Minibinder variants against the small subunit of glycerol dehydratase reactivation factor

Target sequence: MSGCRGEIEADDEIPRIFIRCLSDDIPELVQYIEHGIEEEGVSWVVQHGYDGDGVAVAHEASYDSSLKIGVSVHDSRVVIHHKQLPSDDPLFDIDQTSPETARKLGSNSARLAKKTPLKPIG

Starting binder, 88 residues: MRKWPFVVNIVLEGEEDNEVADAKTEKELRKIFVDWLNDLGEDVPESLVDVKFEDLKEHLGGYDVEVHKTFIEPDDISFNIELKKKLQ

In silico complex, binder last:
Amino acid sequence: MSGCRGEIEADDEIPRIFIRCLSDDIPELVQYIEHGIEEEGVSWVVQHGYDGDGVAVAHEASYDSSLKIGVSVHDSRVVIHHKQLPSDDPLFDIDQTSPETARKLGSNSARLAKKTPLKPIG
Amino acid sequence: MRKWPFVVNIVLEGEEDNEVADAKTEKELRKIFVDWLNDLGEDVPESLVDVKFEDLKEHLGGYDVEVHKTFIEPDDISFNIELKKKLQ
Repeated sequence: MSGCRGEIEADDEIPRIFIRCLSDDIPELVQYIEHGIEEEGVSWVVQHGYDGDGVAVAHEASYDSSLKIGVSVHDSRVVIHHKQLPSDDPLFDIDQTSPETARKLGSNSARLAKKTPLKPIG
Repeated sequence: MRKWPFVVNIVLEGEEDNEVADAKTEKELRKIFVDWLNDLGEDVPESLVDVKFEDLKEHLGGYDVEVHKTFIEPDDISFNIELKKKLQ
């Protein structure tokens, strides 16, 4: 499976993790998240131009995703959320994320979608 | 750190939906585990609330049980619990 950046068709039925960037550009960090998801064999889409609170953005993305997983990225802050968690309590909310941690976060978002055990972060 | 440092993902083979929940203690997650399974009609004993997730395999004889415990830095704990009914 693979991912894409930007628009997807309104009738796209491929189950995807939604990565939503709180910036007009896609931060460099996102590529490591994408690598982590790709390693697990799950599809994703990267969207940008969002604003507001990263936790809320990730949670809203989890509702838009058929995989129930939403990710937000703002500078070095990565938030992973799940539709079934309380809106103010994301699964991961990591600031100053390194490339190594970003890859693990990507892998963990995919592992949630696949219902498999998570990797430790840190 | 999360507000509720314990999180569980519960998977029953054959069931399309999984259960993801968090709590302040593992015991609260054990209640969620028991309630979720019984809402699905599995009829597991309420006494499982007193059984640590890591010990479930020894107390659920009708299932193949896989429990994975992961420490999520700095102090959070994630459980992944997979259940498959044994062929009788």

The site comprises target residues from H82 to F92, the loop from K115 to G122, and K68. The starting binder meets it with four strands and nearby loops. Binder V7, V20 and I72 supply nonpolar contacts, while binder R2, K3 and D17 form salt bridges with target D89, D88 and K68, respectively. Every structure and binding outcome here comes from computation, not experiment. Each variant is built on and compared with the current lead, initially the starting binder.

1. R2K is computed to be strongly unfavorable, and the starting binder remains the current lead. In the binder's N-terminal loop, R2 pairs with target D89 and hydrogen bonds to the backbone of target P90. The lysine variant cannot be placed reliably, so its contacts are unknown. Since the charge is preserved, arginine's reach and multiple hydrogen bond donors may be what this design depends on.

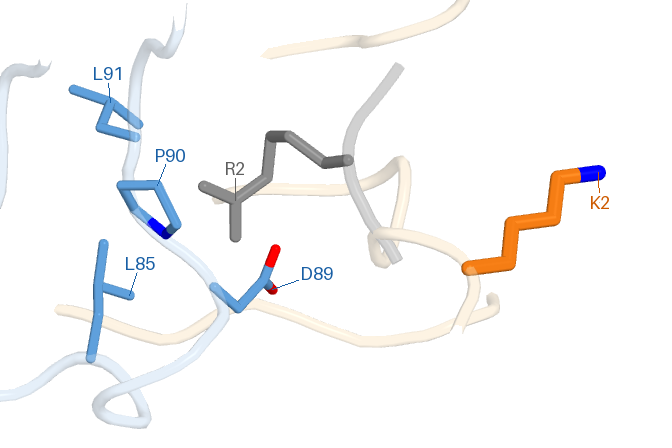
R2K laid onto the earlier pose, with the old side chain gray, the new one orange, and target L85, D89, P90 and L91 blue. Each close-up shows one of several predicted models, with close polar atoms joined by dashes; the text goes by what most predictions agree on, which may be fewer bonds.

2. D76R gives a large predicted gain and becomes the current lead. On binder strand 4, the aspartate has no consistent partner, whereas arginine hydrogen bonds to the backbone of target L91. Binder N9 also reaches target L112, and binder N18 and I72 add backbone hydrogen bonds to target Q84 and I121. Binder K3 loses its salt bridge, and binder D22 leaves target L85. A long donor side chain plausibly suits the target strand because it can reach a backbone carbonyl, which aspartate cannot satisfy.

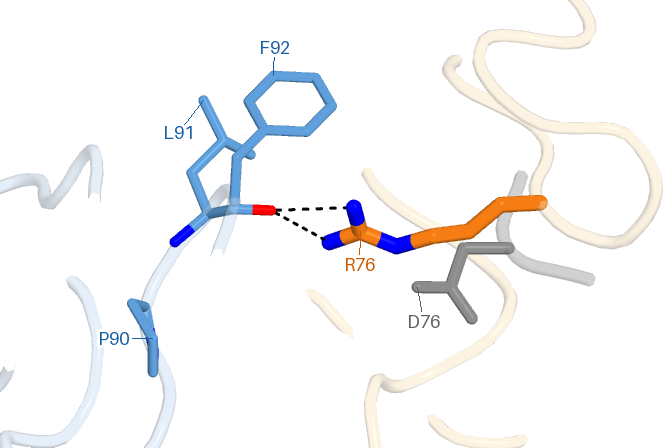
D76R beside target P90, L91 and F92.

3. W4Y, E19K and F71Q together are predicted to strengthen binding, and all three carry forward. Binder loop residue 4 still rests against target D89 but gives up a hydrogen bond to it. On strand 2, K19 only grazes target Q84, to which E19 was hydrogen bonded. On strand 3, residue 71 hardly meets target P120 in either form, and binder T70 loses contact with target K119. These contacts do not explain the gain, and no single mutation can be credited.

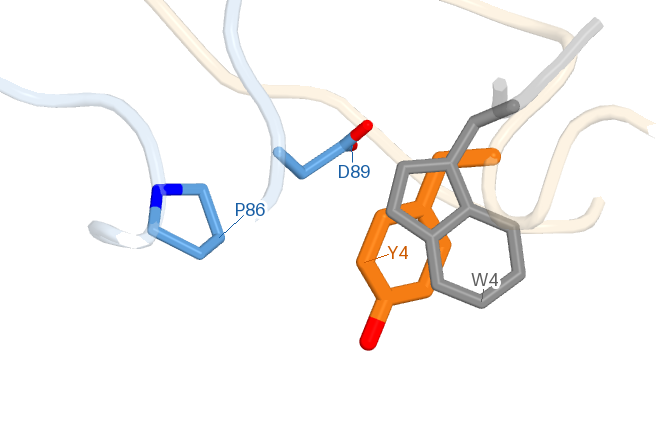
W4Y with target P86 and D89.

4. Y4F leaves predicted binding about the same, so the current lead keeps tyrosine. Both rings lie against target D89, suggesting that the hydroxyl contributes little in this binder loop.

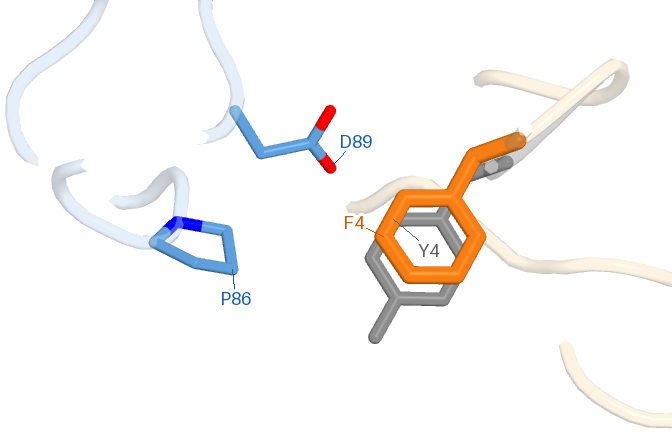
Y4F near target P86 and D89.

5. N18Q, V20T and R76F produce a large predicted loss and are dropped. In the current lead, binder loop residue N18 and strand 2 residue V20 make backbone hydrogen bonds to target Q84. N18 also touches target K115, and V20 nestles against target H82, Q84 and L85. The variant has no dependable modelled placement. Phenylalanine cannot replace arginine's hydrogen bond to target L91, and threonine adds polarity at a packed position, but their effects cannot be separated from that of N18Q.

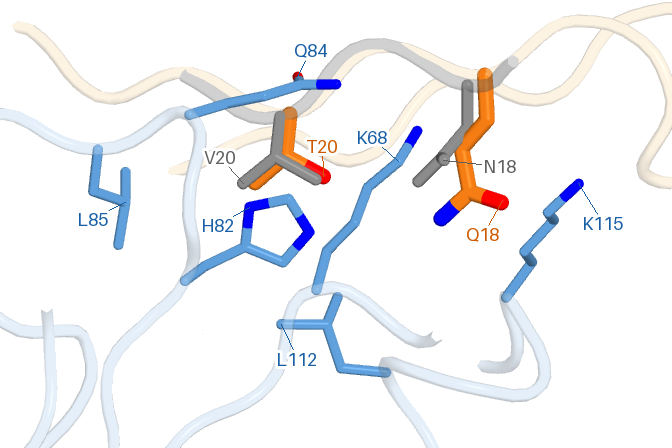
V20T and N18Q laid onto the earlier pose, with target K68, H82, Q84, L85, L112 and K115.

6. Y4R, N9Q and A21I are computed to be neutral as a set, and the current lead stands. Binder R4 forms salt bridges with target D88 and D89. Residue 9, on strand 1, moves from target L112 to K115, and I21 on strand 2 merely skims target Q84, L85 and P86. Binder V20 trades packing against target Q84 for L112, while binder N80 loses target T116. The new charge pairs may be worth little in competition with water, or the other changes may offset them.

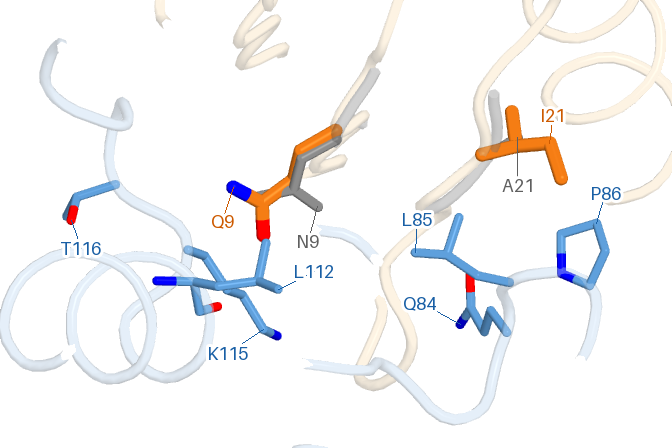
N9Q and A21I with target Q84, L85, P86, L112, K115 and T116.

7. E15G makes no appreciable predicted difference and is not kept. The glutamate in this binder loop only brushes target K115, while glycine makes a backbone hydrogen bond to it. The salt bridge from binder D17 to target K68 disappears, so one polar contact may simply replace another.

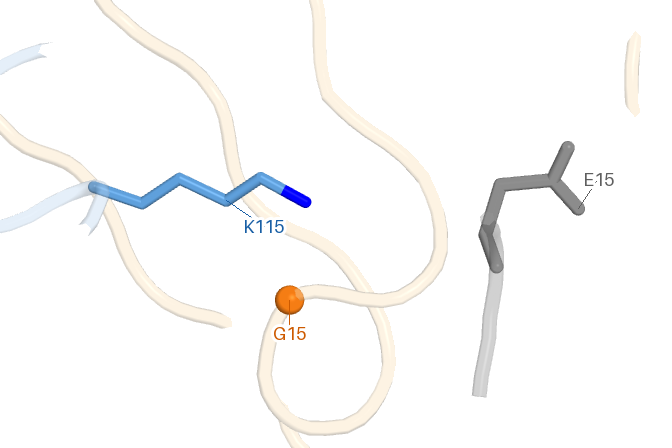
E15G near target K115, with the old binder laid onto the new pose.

8. N80E is predicted to weaken binding, and asparagine stays. On binder strand 4, N80 lies against target T116 and P117, but glutamate retains only P117. Binder E16 loses its backbone hydrogen bond to target K115, binder E73 leaves target I121, and binder N9 switches from target L112 to K115. Added polar contacts from binder R2 and R76 to target D89 and P90 apparently do not compensate. A carboxylate may be costly to shield from water against this uncharged part of the loop.

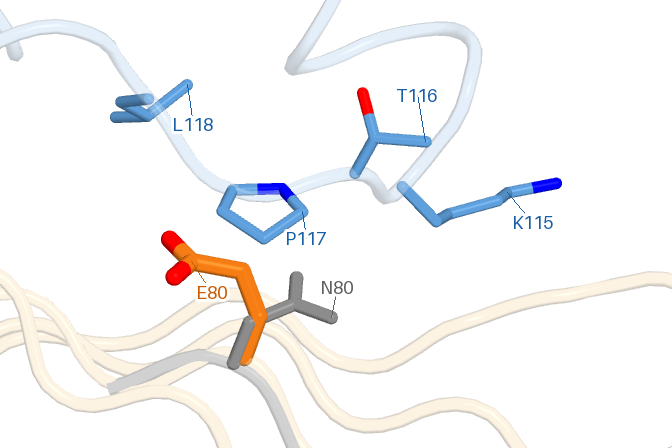
N80E alongside target K115, T116, P117 and L118.

9. I72M is a predicted loss, leaving the current lead unchanged. Both side chains on binder strand 3 contact target F92 and L118, and the main-chain hydrogen bond with target I121 persists. Binder T70 gains a hydrogen bond to the backbone of target L118, while binder E73 loses target F92. The contacts offer no clear cause, although branched isoleucine may support the strand better than flexible methionine.

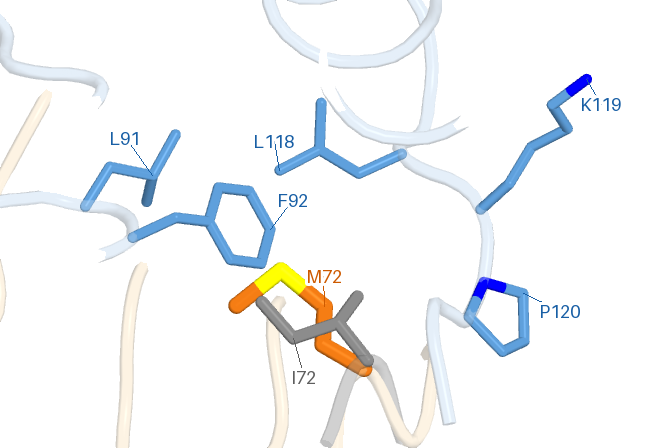
I72M with target L91, F92, L118, K119 and P120.

10. V20S, A21M and R76M are computed to be strongly unfavorable, and none is retained. Binder S20 keeps target H82 and the backbone hydrogen bond to Q84 but no longer packs against Q84 or L85. Binder residue 21 remains marginal to target L85, and M76 touches target L91 without arginine's hydrogen bond. The binder shifts, and its N9, E16 and E73 lose contacts with target L112, K115 and F92, respectively. Reduced packing and the missing donor are both plausible causes, though neither is isolated.

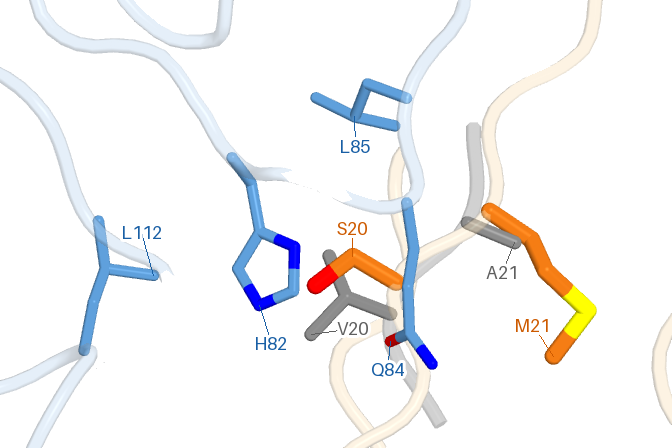
V20S and A21M with target H82, Q84, L85 and L112.

11. V7F is computed to be favorable and joins the current lead. From binder strand 1, valine reaches only target L91, while phenylalanine spans target L91, L112 and L118. Binder R76 now packs against target L91 as well. The three leucines come from a strand, a helix and a loop, and the larger ring probably fills the hydrophobic space between them more completely.

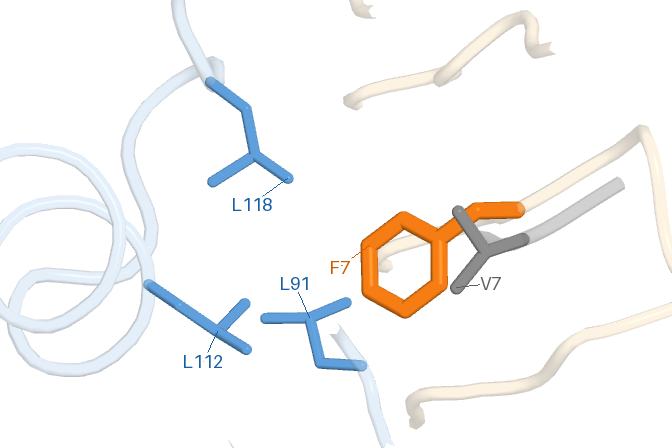
V7F with target L91, L112 and L118.

12. V20T brings a predicted loss, so valine stays. Binder T20 keeps the contacts with target H82, Q84 and L85 and adds a hydrogen bond to Q84, while binder N80 loses target T116. Threonine is close to valine in shape, which suggests that the extra bond does not repay the cost of replacing a packed methyl with a hydroxyl.

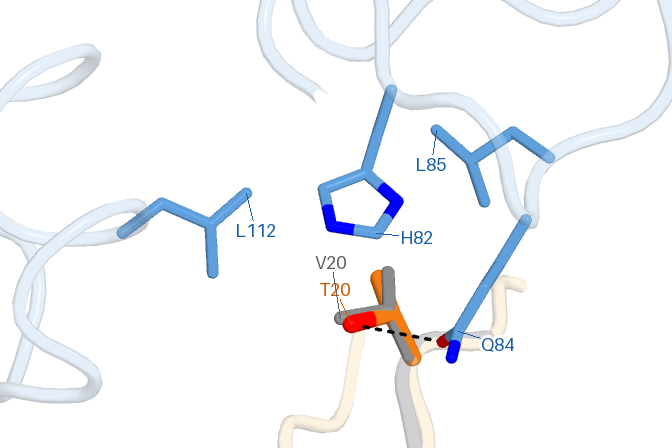
V20T beside target H82, Q84, L85 and L112.

13. With V20L, predicted binding is essentially unchanged, and the current lead holds. Leucine keeps target H82 and Q84 and exchanges L85 for L112. Binder F7 and N9 both lose target L112, and binder R76 stops packing against target L91. The larger nonpolar side chain seems to redistribute the packing without improving it.

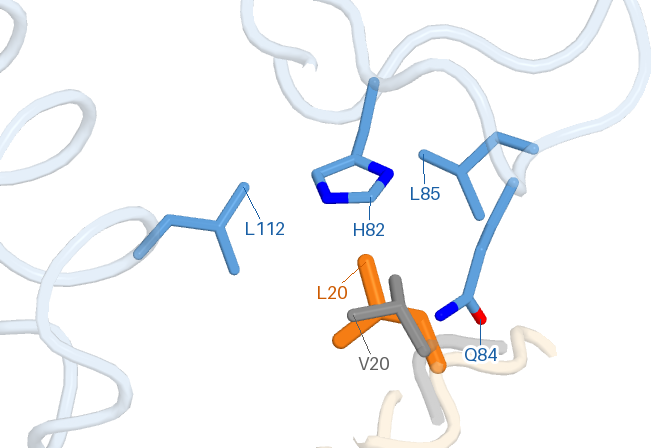
V20L beside target H82, Q84, L85 and L112.

14. N18Q, K19N and V20L together are predicted to weaken binding and are set aside. Binder Q18 preserves the contacts with target Q84 and K115, and residue 19 still only grazes Q84. Binder L20 touches target H82 and L112 but loses L85 and Q84, including the backbone hydrogen bond. Binder F7 and N9 lose target L112, and binder N80 loses target T116. Since V20L alone is neutral, the loss likely involves one or both neighboring mutations, perhaps in combination with leucine.

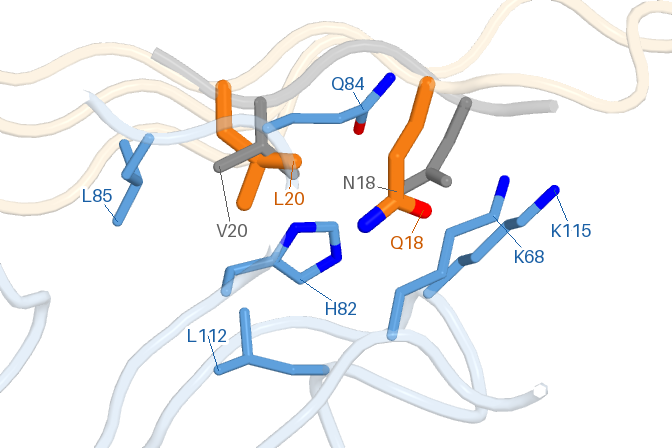
V20L and N18Q with target K68, H82, Q84, L85, L112 and K115.

15. E82S is computed to be neutral and is not carried forward. The glutamate on binder strand 4 scarcely reaches target K115, and serine has no persistent contact. Despite their opposite charges, the glutamate and lysine appear to contribute little as a pair.

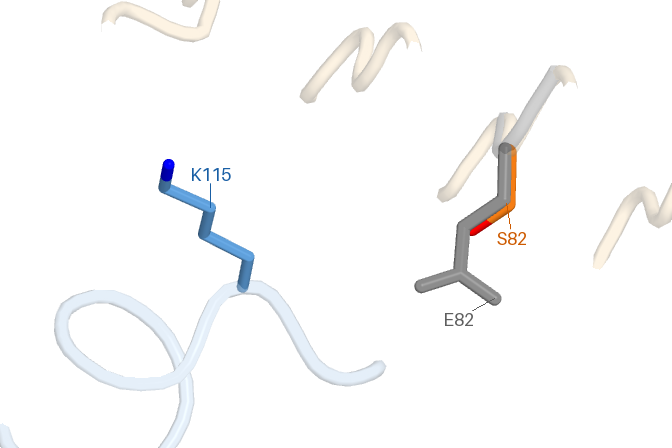
E82S shown with target K115.

16. E73K is computed to be unfavorable, and the current lead keeps glutamate. On binder strand 3, lysine retains target F92 and I121 and adds I94. Binder K3 regains its salt bridge with target D88, and binder D22 again meets target L85. These added contacts leave the loss unexplained, though the charge reversal may carry a cost of its own.

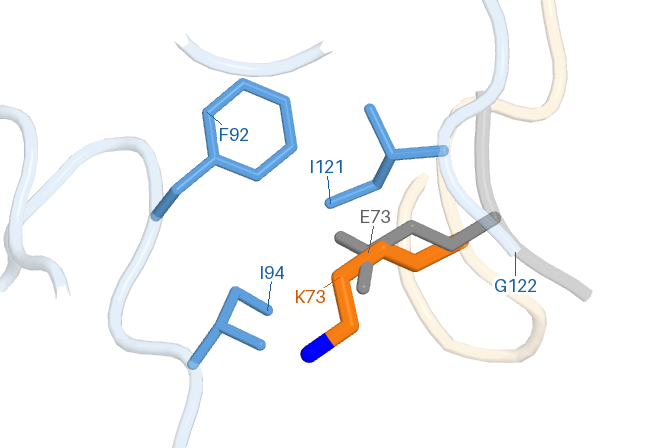
E73K with target F92, I94, I121 and G122.

17. V11I yields neither a predicted gain nor a loss, and valine remains. Either side chain on binder strand 1 rests against target K115. The extra carbon finds no new partner, and binder N80 loses target T116 with little apparent consequence.

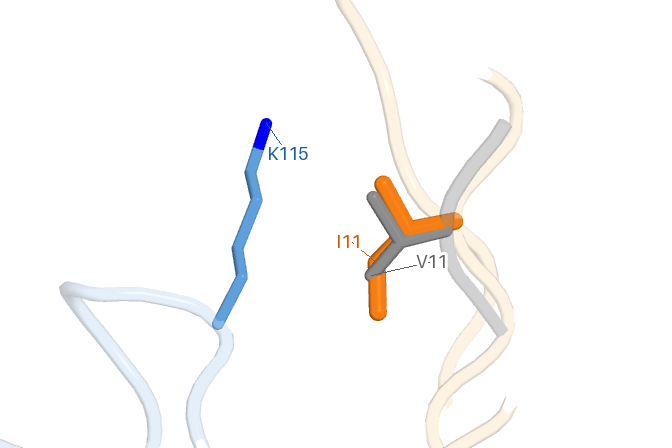
V11I next to target K115.

18. Q71F leaves predicted binding about level, so the current lead is unchanged. Both residues on binder strand 3 make only glancing contact with target P120. This reversal suggests that F71Q contributes little in variant 3, although the background now includes F7.

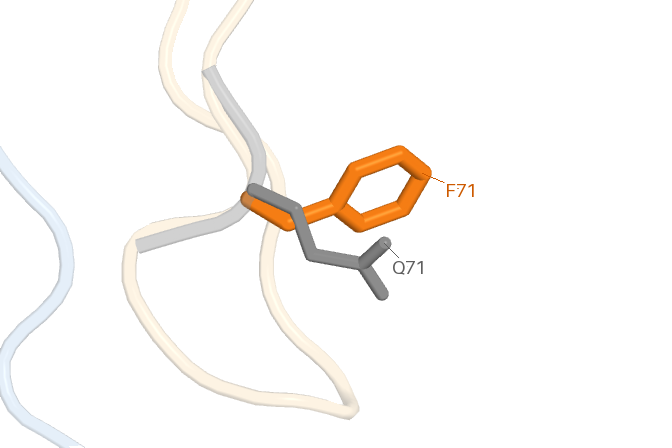
Q71F, with no target residue close enough to be drawn.

The best design overall is variant 11, carrying W4Y, V7F, E19K, F71Q and D76R. It shows a large predicted gain over the start, and its interface is modelled with confidence.

Final sequence: MRKYPFFVNIVLEGEEDNKVADAKTEKELRKIFVDWLNDLGEDVPESLVDVKFEDLKEHLGGYDVEVHKTQIEPDRISFNIELKKKLQ

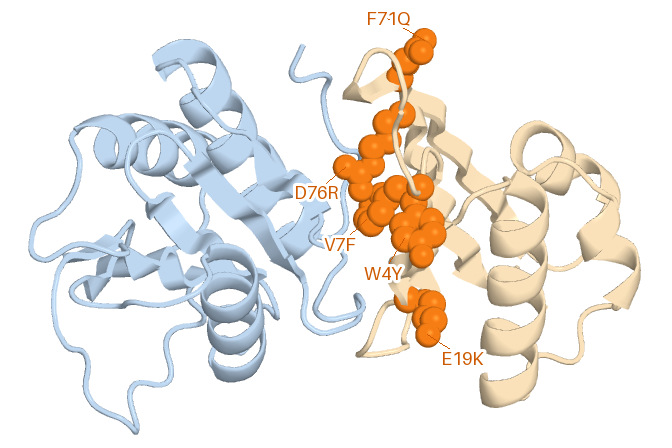
The final complex, with the target pale blue, the binder pale orange, and side chains that differ from the start as orange spheres.

The predictions favor a binder that combines nonpolar packing with backbone hydrogen bonds. The clearest preferences are arginine at binder position 76, donating to the backbone of target L91, and phenylalanine at 7, spanning target L91, L112 and L118. Binder position 20 suits a nonpolar side chain near target H82 and Q84, with valine and leucine comparable. Isoleucine is preferred to methionine at 72, against target F92 and L118, and asparagine to glutamate at 80, against target T116 and P117. Arginine at 2 matters in the starting binder, although it has no steady contact in the final model.

Binder positions 4, 11, 15, 71 and 82 tolerate the single mutations tried. The predictions argue against a polar side chain at 20 and lysine at 73, and both combinations that remove R76 fare very poorly, though each also alters V20. Extra salt bridges or hydrogen bonds do not by themselves ensure stronger predicted binding.